The target was ubiquitin-related modifier 1 from saccharomyceta, a small protein with a ubiquitin-like fold. The site combined hydrophobic strands, neighbouring loops, an acidic patch and the C-terminal tail. The binder was a nanobody, and residues are numbered sequentially along each chain. All structures and binding effects came from computation rather than experiment.

Target sequence: MSKPVTVTLEFSGGLETVFNNIKSRKVTIPAPEDGKTLDMGYVVKYLADNLLKGNRDMFVLADKIRPGILVLINDADWELEGEEEYEPKDGDSLLFVSTLHGG

Starting nanobody: EVQLVESGGGLVQPGRSLTLSCAASGFTVSDYLMTWYRQAPGKQRELVAFIYGGDIYYADSVKGRFTISRDNAKNSIYLQMNSLRPEDTALYYCAALVSDDGSPRGFTRYWGQGTQVTVSS

The predicted pose of the binder on its target:
């Protein structure tokens, strides 16, 4: 039974250009309607489906984070936190940094 | 072959400064995301700073005290650490996220061996 989570989203490396040129924003992410876990895999898909404006390939490939994007959860690389399976908590800082020519 | 070699670590008193260096080979540092991480004993590795193109980022814990820079002629990045505190004690790593043959499909993260910084009286 997931609850909504409020996080700070940060974008860098040109990725902000597909998120309304906003480098930092506080967002409340709703619980999945199907009762599944609110994890980073859901968060990434939610951002791509609901907040992203423009070329989806700048952020995801097949609804998974695109290779070459660094994902940091409270300044820790998400691979140390379980990647897509990490469950965000209220107040978490989620930083996404593109390593392609952002721009 | 991609290699990253950190240097410049040491034992210093609180309030002093150190400069860390990371010399890269096998790729051009100005083309890729270059990052400093640190890992204190018993803690997870955390981001300190990155530089990519004209974009520079600092973790809140070091903002105003640390400066990342790049010297393209030496194919190196640096971390100038001022006003050091005991909580800055950690093994500091240089890392690079390098494209596989220029492909947008794949990237490999390369790590240096780390250089120890100890801030103690």
């Amino acid at each position: 039974m997931s609850k909504p989570v409020t996080v700070t989203l940060e974008f860098s490396g040109g990725l902000e250009t597909v998120f309304n040129n906003i480098k930092s924003r506080k967002v409340t992410i709703p619980a999945p309607e199907d009762g599944k876990t609110l994890d980073m895999g859901y968060v990434v898909k939610y951002l791509a489906d609901n907040l992203l404006k423009g070329n989806r390939d700048m952020f995801v490939l097949a609804d998974k984070i695109r290779p070459g994007i660094l994902v940091l959860i409270n300044d820790a690389d998400w691979e140390l936190e379980g990647e897509e399976e990490y469950e965000p908590k209220d107040g978490d800082s989620l930083l996404f940094v593109s390593t392609l020519h952002g721009g | 072959e991609v290699q990253l070699v950190e240097s410049g670590g040491g034992l210093v008193q609180p309030g002093r400064s150190l400069t860390l260096s990371c010399a890269a080979s096998g790729f051009t540092v100005s083309d890729y995301l270059m990052t400093w991480y640190r890992q204190a004993p018993g803690k997870q590795r955390e981001l300190v700073a990155f530089i990519y193109g004209g974009d520079i980022y600092y973790a809140d814990s070091v903002k105003g005290r640390f400066t990342i820079s790049r010297d393209n002629a030496k194919n190196s990045i640096y971390l100038q650490m001022n006003s050091l505190r005991p909580e800055d004690t950690a093994l500091y790593y240089c890392a690079a996220l390098v494209s596989d043959d220029g492909s947008p499909r794949g990237f490999t993260r390369y790590w240096g061996q780390g250089t120890q910084v100890t801030v103690s009286s």

At the start, the nanobody's framework held one side of the site: Q44 hydrogen-bonded to target L80 and E81, while L47 lay against target L72 and made a backbone hydrogen bond with target D75. Each variant was made from the best design so far, the parent, and compared with it.

The first variant combined L33F in CDR1 with R105S in CDR3. L33 had rested on target L70 and T99, while R105 grazed target P67. It scored below the parent. No reliable pose emerged, leaving the cause open.

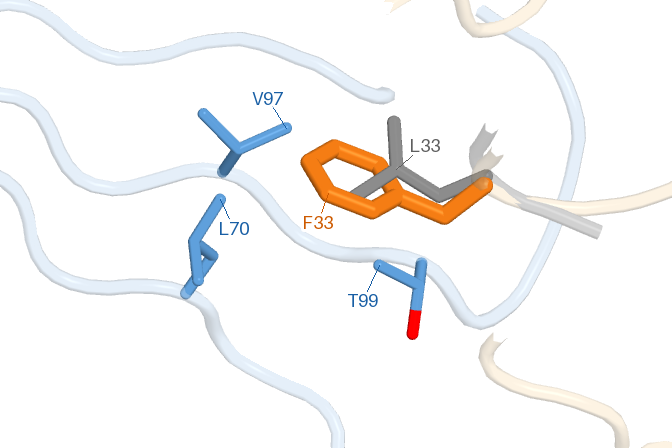
L33F is shown near target L70, V97 and T99, with the old side chain gray, the new one orange and target residues blue. Only one of the repeated predictions is pictured each time, with dashes for its possible hydrogen bonds; the discussion ignores those that don't recur across predictions.

F50W and Y57N changed two CDR2 aromatics. F50 had covered target V97, and Y57 had lain against target L95 while hydrogen-bonding to target D75. The pair was predicted to diminish binding. The pose was uncertain, but tryptophan may have been too bulky, or asparagine too short.

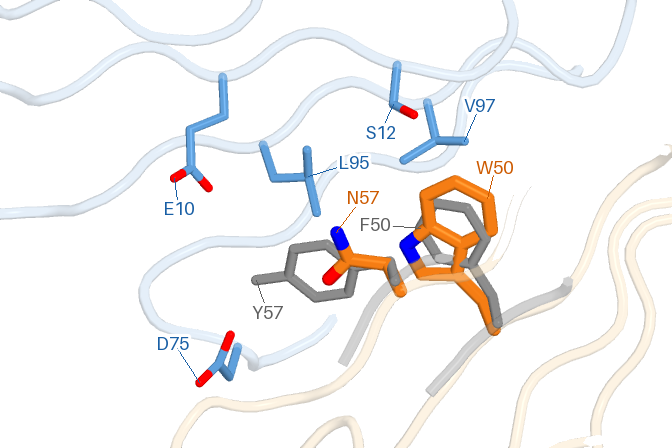
F50W and Y57N appear with target E10, S12, D75, L95 and V97.

Y57W replaced the same tyrosine, while F107L removed a CDR3 ring that touched target P67, G68 and L100. This was a poorer predicted binder, with no dependable model to tell the two effects apart.

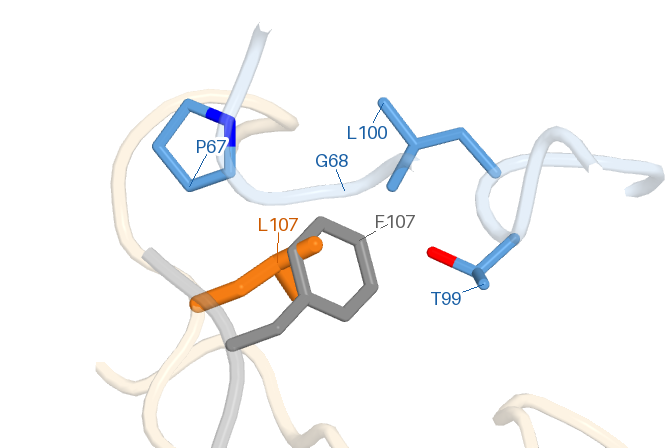
F107L is drawn beside target P67, G68, T99 and L100.

Next, F107S was paired with Y52H in CDR2, where tyrosine had leaned on target T99 and L100 and hydrogen-bonded to their backbone. The variant scored below the parent and could not be placed reliably. The shorter histidine may have missed those backbone partners.

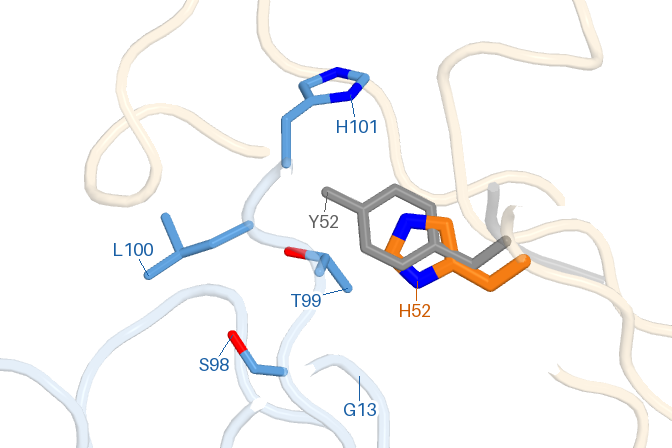
Y52H is shown with target G13 and S98 to H101.

D55T altered a CDR2 aspartate that only brushed target S12, G13 and G14. On its own, it was predicted to diminish binding. Its pose was unresolved, and such faint starting contacts did not explain the loss.

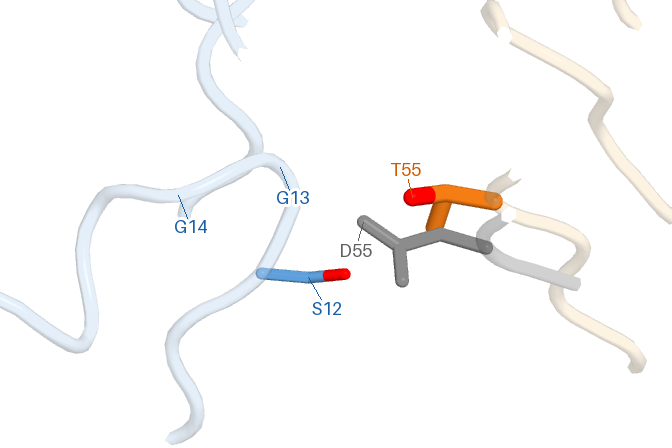
D55T appears beside target S12, G13 and G14.

Y57M, L97H and F107S came together, replacing the tyrosine by target D75 and L95, a CDR3 leucine on target G68 and T99, and the ring over target P67, G68 and L100. The variant scored above the parent and took its place. H97 settled against target L70 and T99, S107 hydrogen-bonded to target T99, and M57 just reached target L95. Elsewhere, binder Y52 gained contact with target G13, and binder D55 bonded to target S12, although near the like charge of target E16. Polar residues may have seated CDR3 better, but this variant could not apportion credit.

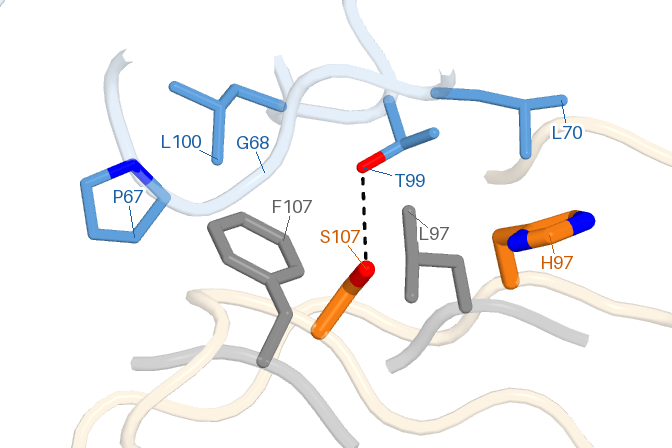
F107S and L97H are shown among target P67, G68, L70, T99 and L100.

S99Q lengthened a CDR3 serine that skimmed target T99 and L100. Predicted binding was essentially unchanged, and the parent stayed. Glutamine lay against target L100 and G103, perhaps adding little because a chain's tail tends to be mobile.

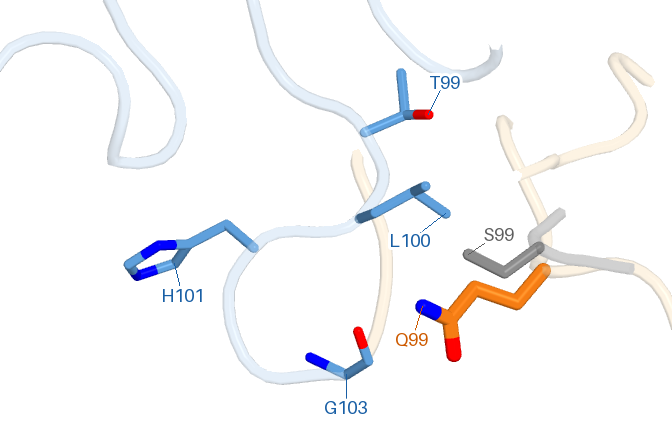
S99Q is drawn with target T99, L100, H101 and G103.

L33R and S99F changed that serine and a leucine now in faint contact with target L70, V97 and T99. The result was a far poorer predicted binder, without a trustworthy pose. A charge beside hydrophobic residues, or a rigid ring crowding the target's tail, could have been responsible.

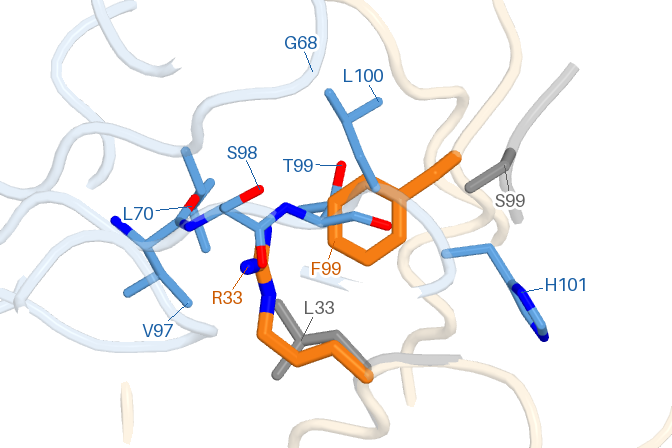
L33R and S99F are laid onto the parent's pose near target L70, V97, T99 and L100.

F50Y, Y52R and D55N all fell in CDR2. F50 had touched target V97, Y52 had touched target G13 and T99, and D55 had made a hydrogen bond to target S12 and a salt bridge to target K23. The variant scored far below the parent. Its contacts could not be established, though losing both a ring and a salt bridge was a plausible cost.

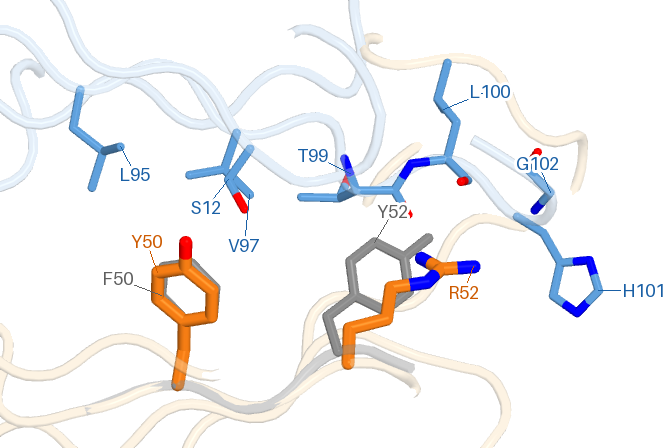
Y52R and F50Y are laid onto the parent's pose near target S12, L95, V97 and T99.

R105N and S107F replaced an arginine that grazed target P67 and G68 and the serine bonded to target T99. Together they were predicted to boost binding, and both were carried forward. N105 formed a backbone-to-backbone hydrogen bond with target G68, which the restored F107 also covered. In the framework, Y37 gained a hydrogen bond to target D77, and R45 gained salt bridges to target D77 and E79, while in CDR3, H97 left target T99. The loop probably settled differently, although neither mutation was tested alone.

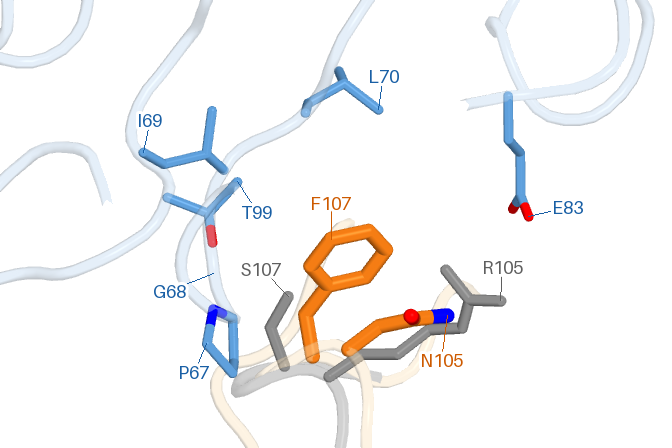
S107F and R105N appear with target P67 to L70, E83 and T99.

D55P, S99K and G106K followed. D55 had bonded to target S12, G13 and K23, whereas S99 only brushed the target's tail and G106, also in CDR3, brushed target P67 and G68. Predicted binding diminished sharply, and no clear pose remained. Proline could not supply aspartate's polar bonds, and the lysines may have crowded CDR3.

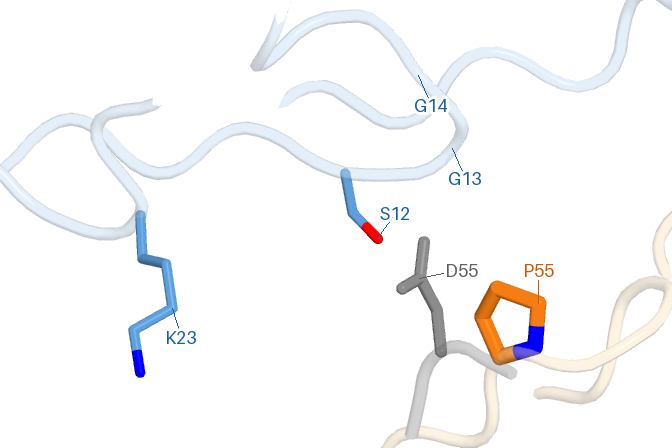
D55P is shown beside target S12, G13, G14 and K23.

Y52Q, S99I and G106K changed the same two CDR3 positions, along with the tyrosine on target G13 and T99. This variant was a poorer predicted binder. Q52 still touched target T99 and bonded to the backbone of target S98, but I99 made only slight contact and K106 nothing lasting. Binder Y37 and R45 lost their bonds to the acidic patch, which may have outweighed new packing by binder N105 and F107.

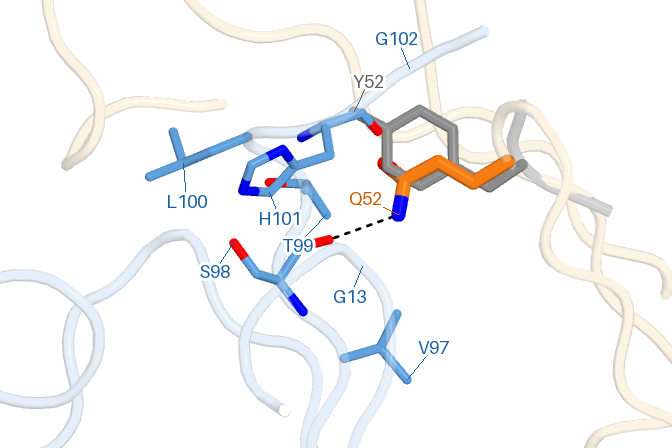
Y52Q is drawn with target G13 and V97 to G102.

H97L restored the starting leucine where histidine lay against target L70. It scored far below the parent and had no reliable pose. This single mutation showed that histidine mattered in this background, perhaps because its flat, polar ring fitted better than a branched hydrocarbon.

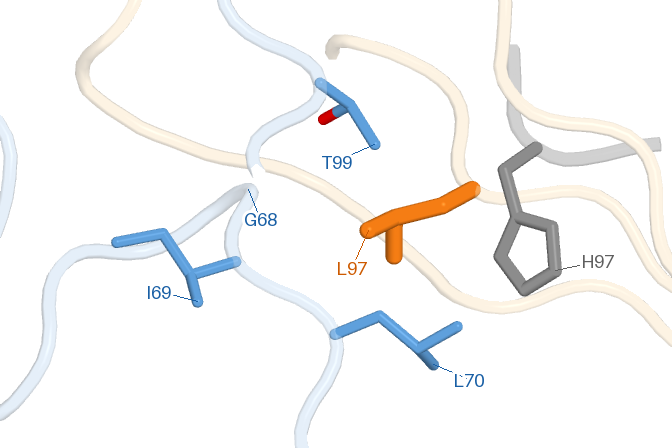
H97L appears near target G68, I69, L70 and T99.

Y52R, A59L and R109P replaced the tyrosine at the target's tail, a CDR2 alanine that grazed target D75, and a CDR3 arginine salt-bridged to target D77 and E79. They were predicted to diminish binding greatly. The arrangement was uncertain, but proline removed a complementary charge and may have distorted the loop. Y52R might also have contributed, as both variants carrying it fared badly.

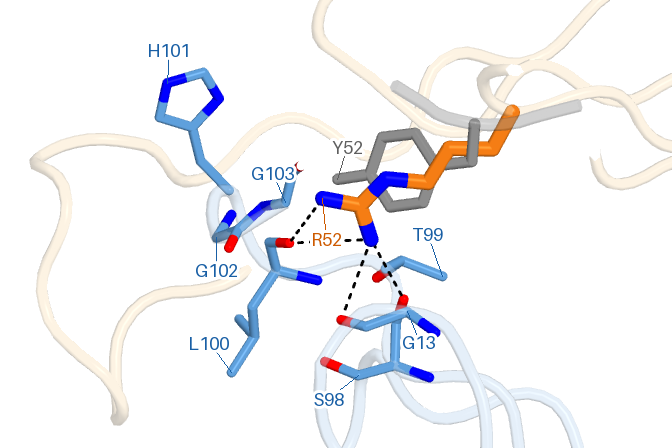
Y52R is shown with target G13 and S98 to G103.

N105Y put a large ring at the position whose backbone bonded to target G68. It gave a far poorer predicted binder. Tyrosine merely brushed target P67, the backbone bond vanished, and binder R45 lost its salt bridge to target D77. Since arginine had also lacked that backbone bond, a compact side chain probably let the loop approach more closely.

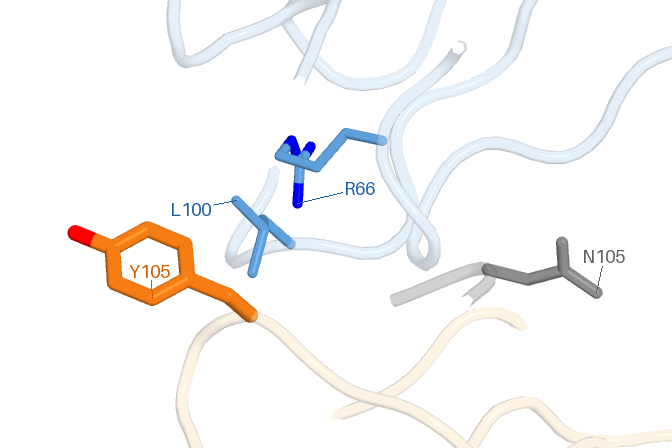
N105Y appears with target R66 and L100, with the parent laid onto the variant's pose.

M57Y returned tyrosine to a position where methionine now rested on target E10 and L95. The variant scored above the parent and succeeded it. Y57 kept the contact with target L95 and regained the hydrogen bond to target D75, while binder E46 lost its close approach to that aspartate. The added bond and reduced repulsion were both plausible reasons.

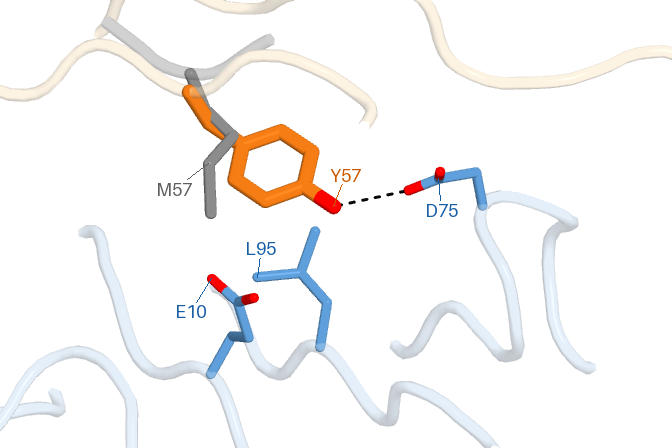
M57Y is drawn beside target E10, D75 and L95.

P104Q and G106A altered the CDR3 residues flanking N105. Both had lightly touched target P67, and G106 also target G68 and L100. The variant was predicted to diminish binding. The new residues only grazed target L100, and binder N105 lost its bond to target G68. Proline's rigidity or glycine's backbone freedom may have supported the loop shape that this bond needed.

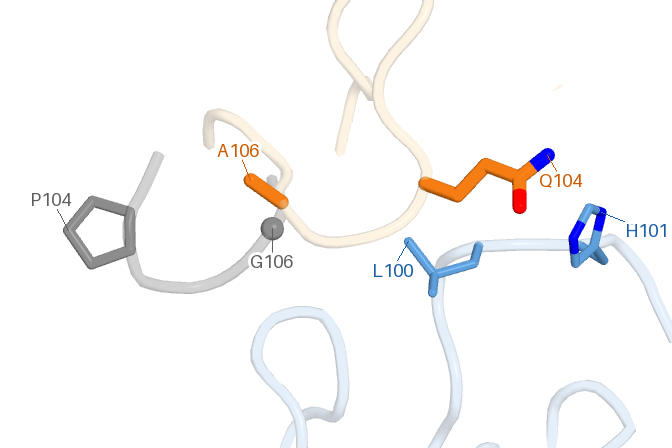
P104Q and G106A appear with target L100 and H101, with the parent laid onto the variant's pose.

The best design was therefore the parent produced by M57Y. It scored far above the starting nanobody and had a confidently predicted interface. Because Y57 and F107 had been restored, its only net mutations were L97H and R105N.

Final nanobody: EVQLVESGGGLVQPGRSLTLSCAASGFTVSDYLMTWYRQAPGKQRELVAFIYGGDIYYADSVKGRFTISRDNAKNSIYLQMNSLRPEDTALYYCAAHVSDDGSPNGFTRYWGQGTQVTVSS

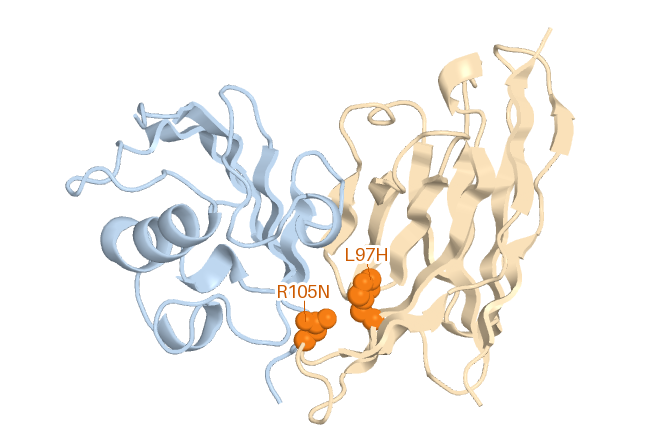
The final complex is shown with the target pale blue, the binder pale orange and side chains differing from the start as orange spheres.

For this target, the predictions favored a CDR3 with histidine at 97 against target L70 and a compact asparagine at 105 bonding through its backbone to target G68, with F107 alongside. In CDR2, they favored tyrosine at 57, able both to cover target L95 and to hydrogen-bond to target D75, and aspartate at 55 near target S12 and K23. Aromatic F50 over target V97 and Y52 at the tail also appeared worth keeping, as did binder Y37, R45 and R109 facing the acidic patch, though none was tested alone. The predictions disfavored leucine in place of H97, a bulky ring at 105, and combinations that remodelled binder P104 and G106 or put positive charges at binder positions 33, 52, 99 or 106.